Side-chain replacements in a nanobody against a Bacillota PUA-like domain

A tryptophan on a β-strand, with aliphatic side chains and two C-terminal phenylalanines nearby, marks the site on this target, a PUA-like domain-containing protein from Bacillota. All structures and binding effects here are computed and await experimental testing.

Target sequence: MIHELKTWSEYFHKLKTEEKTFEVRKNDRNFKVGDLLLLREYNPNTGYTNEVCWRKITYILDDPNFVKDGFVILGIKNAEVFF

Starting nanobody: QVQLVESGGGPVEAGGSLRLSCAASGRTFDRYHYAWFRQAPGKEREFLSVLYTRVDFASIADSVKGRFTMSRDPAKITVYLQMNGLKPEDTAVYYCAARPPTGSIFSLSAEGFDDWGQGTQVTVSS

Predicted starting complex, target first:
């Protein structure tokens, strides 16, 4: 499945360089390992910048002992499988 | 490289609908990402939508979400832009564009696309 997600510029830049290899999201999309993320850069002052980044979910942490209720942590990697 | 030919433009009354077509041909056209752009007089080309062909997924620009839909003919590489609820502000030349799927990071601005059609005029009267 493909999830199209708004990603703030600060985090988008770190995802693009692979400094940030995870996403913290509301658990409202039925995320599964193997799903694809289409991350669209969003600037809060000017809107979408038209920069995009594809990632694949490799791990999901949703244990309520470690993750705030209603949220999920997604481990991600580069989605080069398209190429 | 792919060759792109747009069709389906023309005059339409406000509130009306049009479906634009873009016929693609050339080597490896079935793996390219396809997009629709438009250019109003005195403005830069505006991104409207992109189809990621290998995963059959379309993104739509916020400015036209709910009114415009992108799709393709599964039998051949023809992409469509369905435009509903047309407004005079939608008057523009509409372009089909394509890029190879090179990398997981790229821009949806006009500079991110290598191949372009010649455009089709859409004119929305009040």
């Amino acid at each position: 499945m493909i999830h199209e997600l708004k990603t703030w510029s600060e985090y988008f830049h770190k995802l693009k360089t692979e400094e940030k290899t995870f996403e913290v999201r509301k658990n409202d999309r039925n995320f599964k390992v193997g799903d694809l993320l289409l991350l669209r850069e969003y600037n809060p002052n000017t809107g979408y910048t038209n920069e995009v980044c594809w990632r694949k979910i490799t791990y999901i942490l949703d244990d309520p002992n470690f993750v705030k209720d209603g949220f999920v942590i997604l481990g991600i990697k580069n989605a080069e499988v398209f190429f | 490289q792919v060759q792109l030919v747009e069709s389906g433009g023309g005059p339409v009354e406000a509130g009306g609908s049009l479906r634009l077509s873009c016929a693609a041909s050339g080597r490896t056209f079935d793996r390219y990402h396809y997009a629709w752009f438009r250019q109003a007089p005195g403005k830069e080309r505006e991104f409207l939508s992109v189809l990621y062909t290998r995963v059959d997924f379309a993104s739509i620009a916020d400015s036209v979400k709910g009114r415009f839909t992108m799709s393709r003919d599964p039998a051949k590489i023809t992409v469509y832009l369905q435009m509903n609820g047309l407004k005079p502000e939608d008057t523009a030349v509409y372009y089909c564009a394509a890029r190879p799927p090179t990398g997981s990071i790229f821009s949806l601005s006009a500079e991110g696309f290598d191949d372009w059609g010649q455009g089709t005029q859409v004119t929305v009267s009040s």

Numbering is sequential along each chain, not by an antibody scheme. Initially, binder CDR2 lies against target I2, E4, L38, W54 and F82, while CDR3 forms backbone hydrogen bonds with target N50, V52 and W54. Each step modifies the parent, the best design so far, and is compared with it.

Step 1 combines Y52M with I105V and is inferior by the score. Binder M52 keeps the tyrosine's contact with target W54 but loses target L38, while the valine, like the isoleucine, touches target K16 and C53. The missing ring is a plausible cause, though the replacements are not separated.

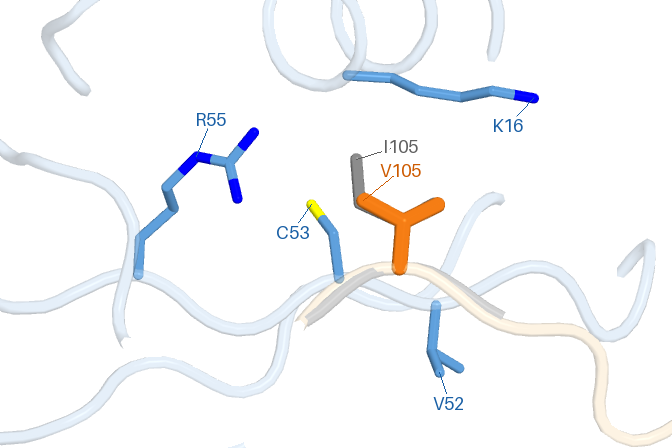
Binder I105V is shown near target K16 and C53, with the old side chain gray, the new one orange and target residues blue. Only one of the repeated predictions is pictured each time, with dashes for its possible hydrogen bonds; the text goes by what most predictions agree on, which may be fewer bonds.

Step 2, Y52F with F57W, is also inferior. Binder F52 still meets target L38 and W54, and the larger ring at binder 57 adds target W54 to its existing partners. These contacts do not explain the decline.

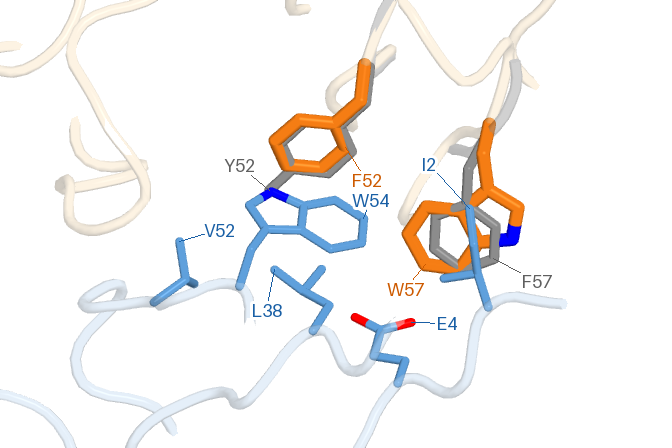
Binder F57W and Y52F are shown with target I2, E4, L38 and W54.

In step 3, S59R and L108F give a far inferior score. In the parent, binder S59 hydrogen-bonds to target E4 and binder L108 rests against target N50 and V52. The variant cannot be placed reliably, so crowding by the larger side chains is only a possibility.

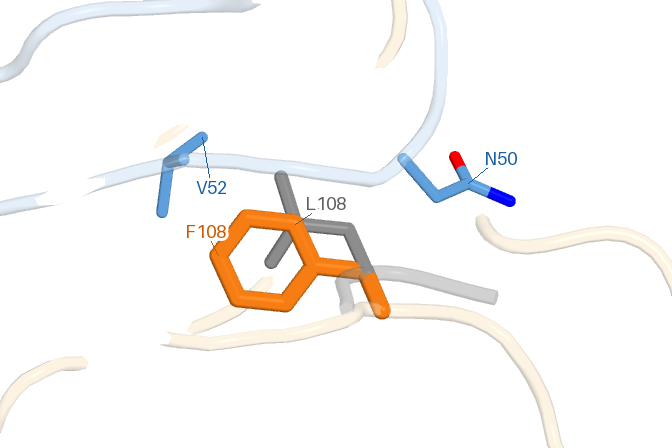
Binder L108F is shown beside target N50 and V52.

Step 4 introduces F57Y and S104P, is superior by the score, and becomes the parent. Binder Y57 retains packing against target I2, E4 and L38 and adds a hydrogen bond to that glutamate, a natural partner for a hydroxyl. Proline preserves the backbone bond and packing with target W54, trading serine's hydrogen bond to target N78 for packing against target N78 and F83. Binder G103 also gains a backbone bond to target F82. Either replacement could be responsible.

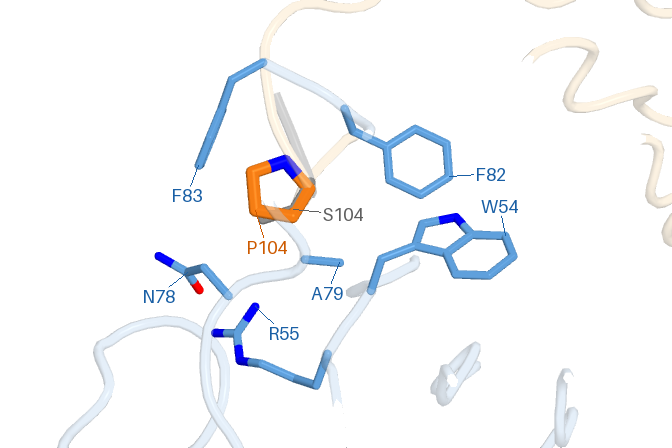
Binder S104P is shown among target W54, N78, F82 and F83.

With Y57Q and S59H, step 5 is far inferior to the new parent. Glutamine reaches only target I2, giving up target E4 and L38. Histidine keeps the bond to target E4 and adds contact with target R40, so the lost ring seems the likelier cause, although peripheral contacts also disappear.

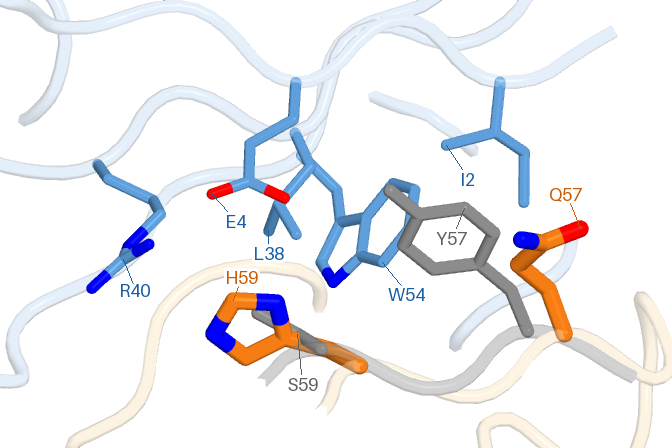
Binder Y57Q and S59H are shown with target I2, E4, L38 and R40.

Step 6 pairs Y57N with P104T and is inferior by the score. Asparagine likewise touches only target I2. Threonine holds target W54, meets target A79 and restores a hydrogen bond to target N78, but leaves target F83, and binder G103 loses its backbone bond. New packing elsewhere against target W54 and F82 apparently does not compensate.

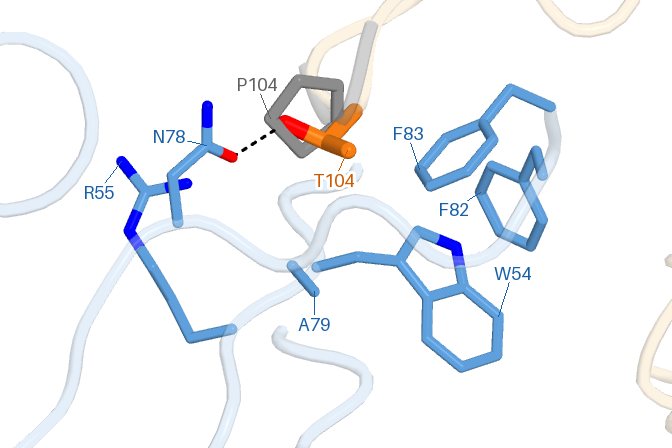
Binder P104T is shown among target W54, N78, A79 and F83.

Y57G and F106Q, in step 7, prove far inferior. Glycine only grazes target I2, and glutamine keeps the backbone bond to target V52 without the phenylalanine's packing against target V52 and W54. The binder shifts, plausibly because two rings no longer cover the hydrophobic surface.

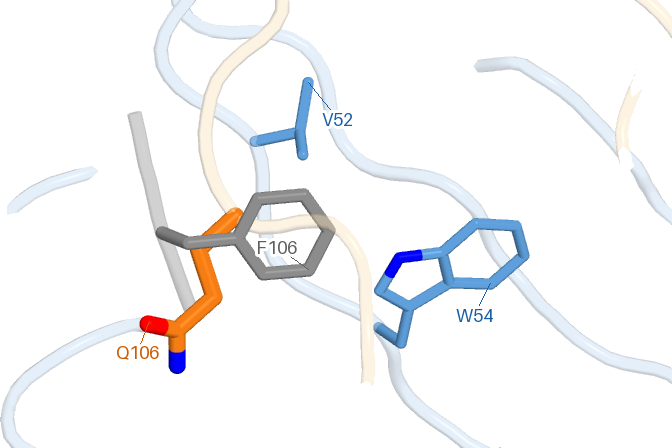
Binder F106Q is shown beside target V52 and W54.

Step 8 carries Y57V and I105V, and its score is inferior. Binder V105 preserves the contacts with target K16 and C53, whereas binder V57 retains only target I2. Hydrophobic character without the ring's reach appears insufficient at binder 57.

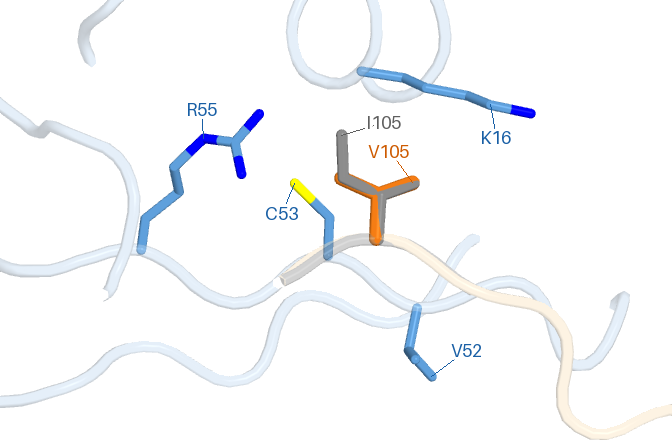
Binder I105V is shown near target K16, V52, C53 and R55.

Step 9, G103S with P104A, is about level with the parent, which is retained. Binder 103 loses its backbone bond to target F82 and merely brushes target F83. Alanine keeps the backbone bond to target W54 and packing against target W54 and F83, suggesting that a small nonpolar residue can do much of proline's work.

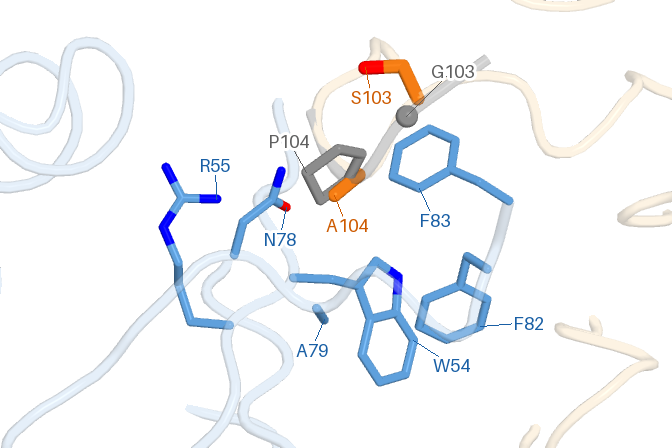
Binder P104A and G103S are shown with target W54, N78, F82 and F83.

In step 10, Y52R with F106V is far inferior by the score. The parent's two rings together cover target L38, V52, W54 and F82, and the variant has no dependable modelled placement. A charge on this nonpolar patch may be costly, but the pair does not isolate it.

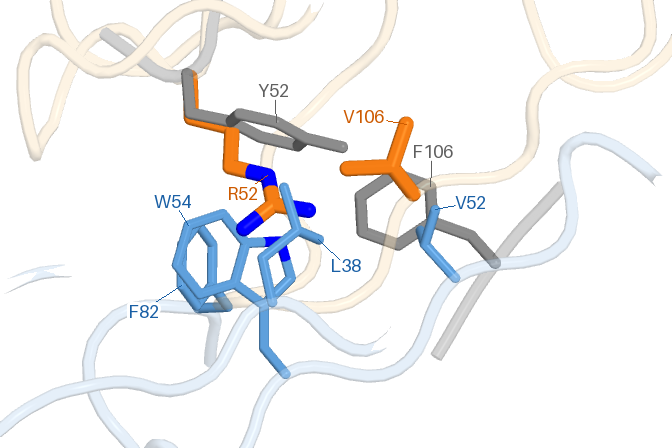
Binder F106V and Y52R are laid onto the parent's pose beside target L38, V52, W54 and F82.

Y52W and I105Q leave the score essentially unchanged in step 11 and are not carried forward. Tryptophan keeps the tyrosine's partners and adds target V52, while glutamine retains packing against target K16 and C53 and hydrogen-bonds to that lysine's backbone. Binder Y57 loses packing against target E4 and L38, which may offset these gains.

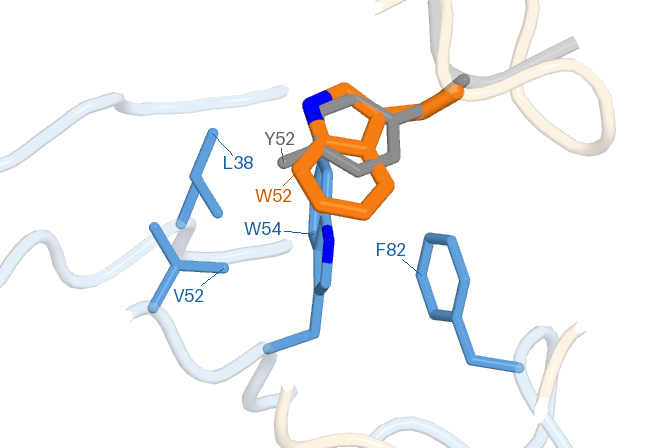
Binder Y52W is shown with target L38, V52, W54 and F82.

Step 12 combines Y52E with V55I and is far inferior. Binder 55 exchanges target I2 for target L36 and W54, and both binder E52 and binder Y57 lose target L38. The carboxylate lies against target W54 and F82, where shedding water is probably unfavorable, consistent with the arginine result.

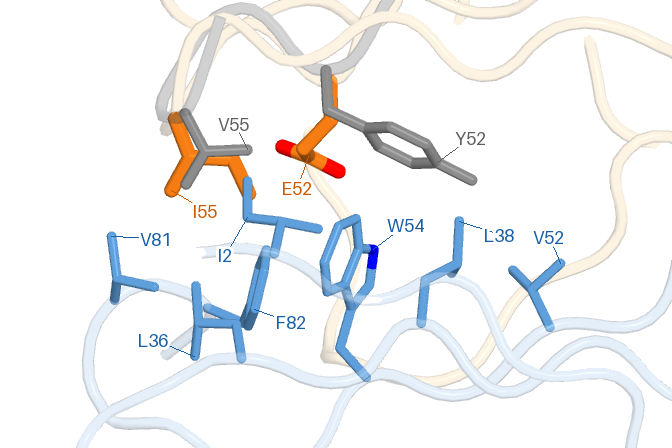
Binder V55I and Y52E are shown with target I2, L36, L38, W54 and F82.

For step 13, P101L with S107D, the score is inferior. Leucine meets target F83, where proline only grazed target F82, and binder G103 loses its backbone bond. Aspartate replaces serine's hydrogen bond to target E51 with a nearby negative charge, so repulsion probably contributes.

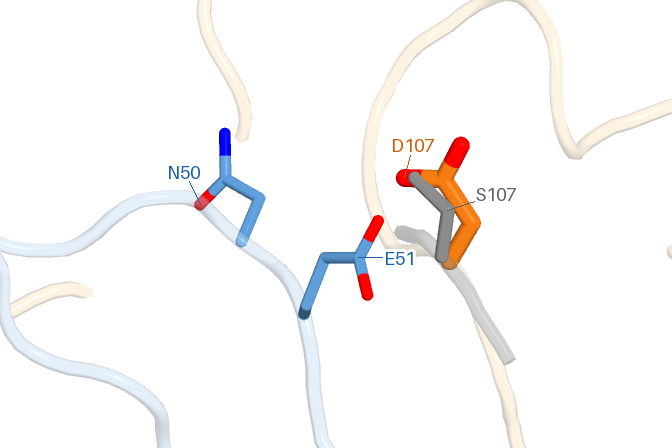
Binder S107D is shown beside target N50 and E51.

Step 14 introduces Y57A and S107N and is far inferior by the score. Asparagine maintains the hydrogen bond to target E51, but alanine scarcely reaches target I2 and W54 and abandons target E4 and L38. Removal of the tyrosine again offers the likelier explanation.

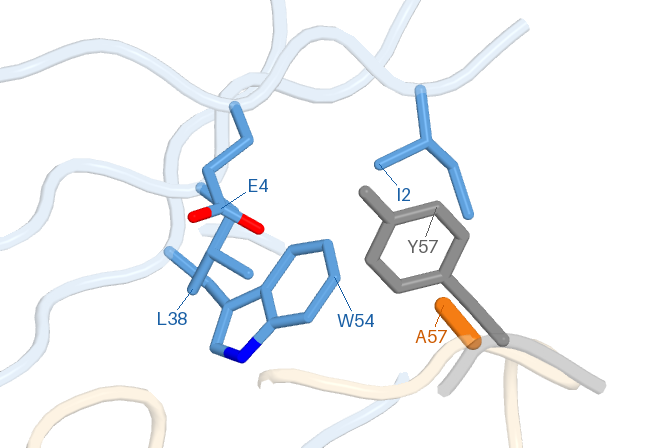
Binder Y57A is shown with target I2, E4, L38 and W54.

P101I and S107T make step 15 superior by the score, and both enter the parent. Isoleucine turns a glancing contact with target F82 into packing, and threonine keeps the hydrogen bond to target E51. Binder R54 also gains a hydrogen bond to the backbone of target F83. Closer engagement of the target's C-terminus may outweigh packing lost at target N50 and N78, though neither replacement is tested alone.

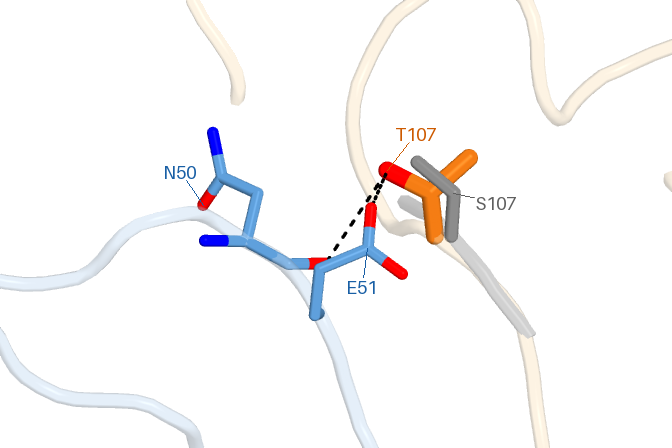
Binder S107T is shown beside target N50 and E51.

Step 16, T102S with F106V, is superior to that parent and is kept. Binder 102 only brushes target F82 before and after. Valine retains the backbone bond and packing with target V52 but leaves target W54. Elsewhere, binder Y57 gains contact with target W54 and binder D62 forms a salt bridge with target R40, although binder K65 brings a like charge close to that arginine. The local contacts do not explain the gain, but tolerance of valine here points toward Y52R as the problem in step 10.

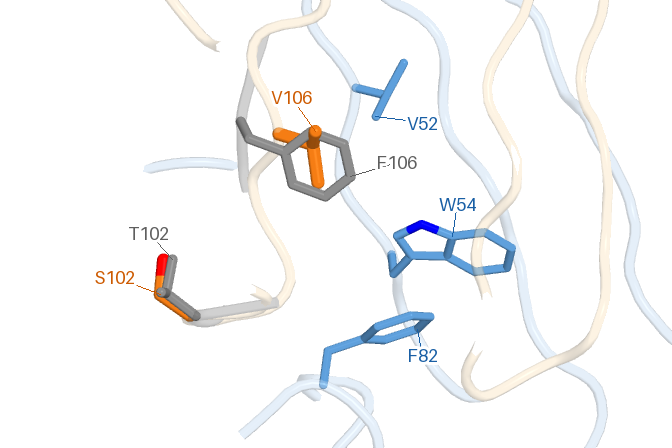
Binder F106V and T102S are shown with target V52, W54 and F82.

The best design comes from step 16 and carries F57Y, P101I, T102S, S104P, F106V and S107T. It is far superior to the starting nanobody by the score, and its interface is predicted with confidence.

Final sequence: QVQLVESGGGPVEAGGSLRLSCAASGRTFDRYHYAWFRQAPGKEREFLSVLYTRVDYASIADSVKGRFTMSRDPAKITVYLQMNGLKPEDTAVYYCAARPISGPIVTLSAEGFDDWGQGTQVTVSS

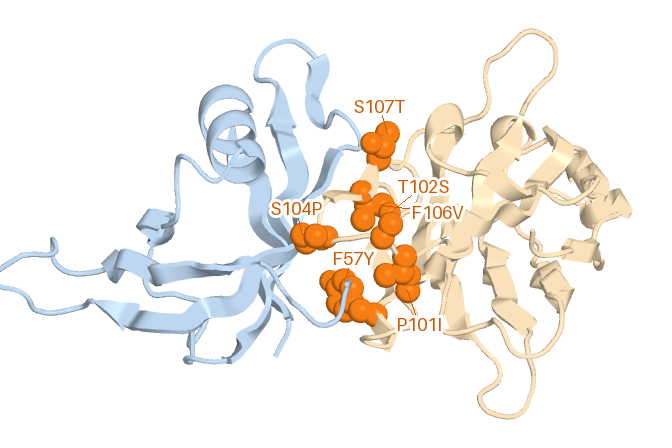
The final complex is shown with the target pale blue, the binder pale orange and side chains that differ from the start as orange spheres.

The predictions favor aromatic rings at binder 52 and 57 over target I2, L38 and W54, with binder Y57 and S59 hydrogen-bonding to target E4. In CDR3, they favor backbone pairing from binder 104, 106 and 108 to target W54, V52 and N50, supported by nonpolar side chains: proline or alanine, valine or phenylalanine, and leucine, respectively. The preferred design also places isoleucine at binder 101 against target F82 and a neutral hydrogen-bond donor at binder 107 beside target E51. Because every replacement is tested in a pair, the features to avoid are inferred: charge at binder 52, loss of the ring at binder 57, an acid at binder 107 and, less certainly, a polar residue at binder 106 or added bulk at binder 59 and 108 together.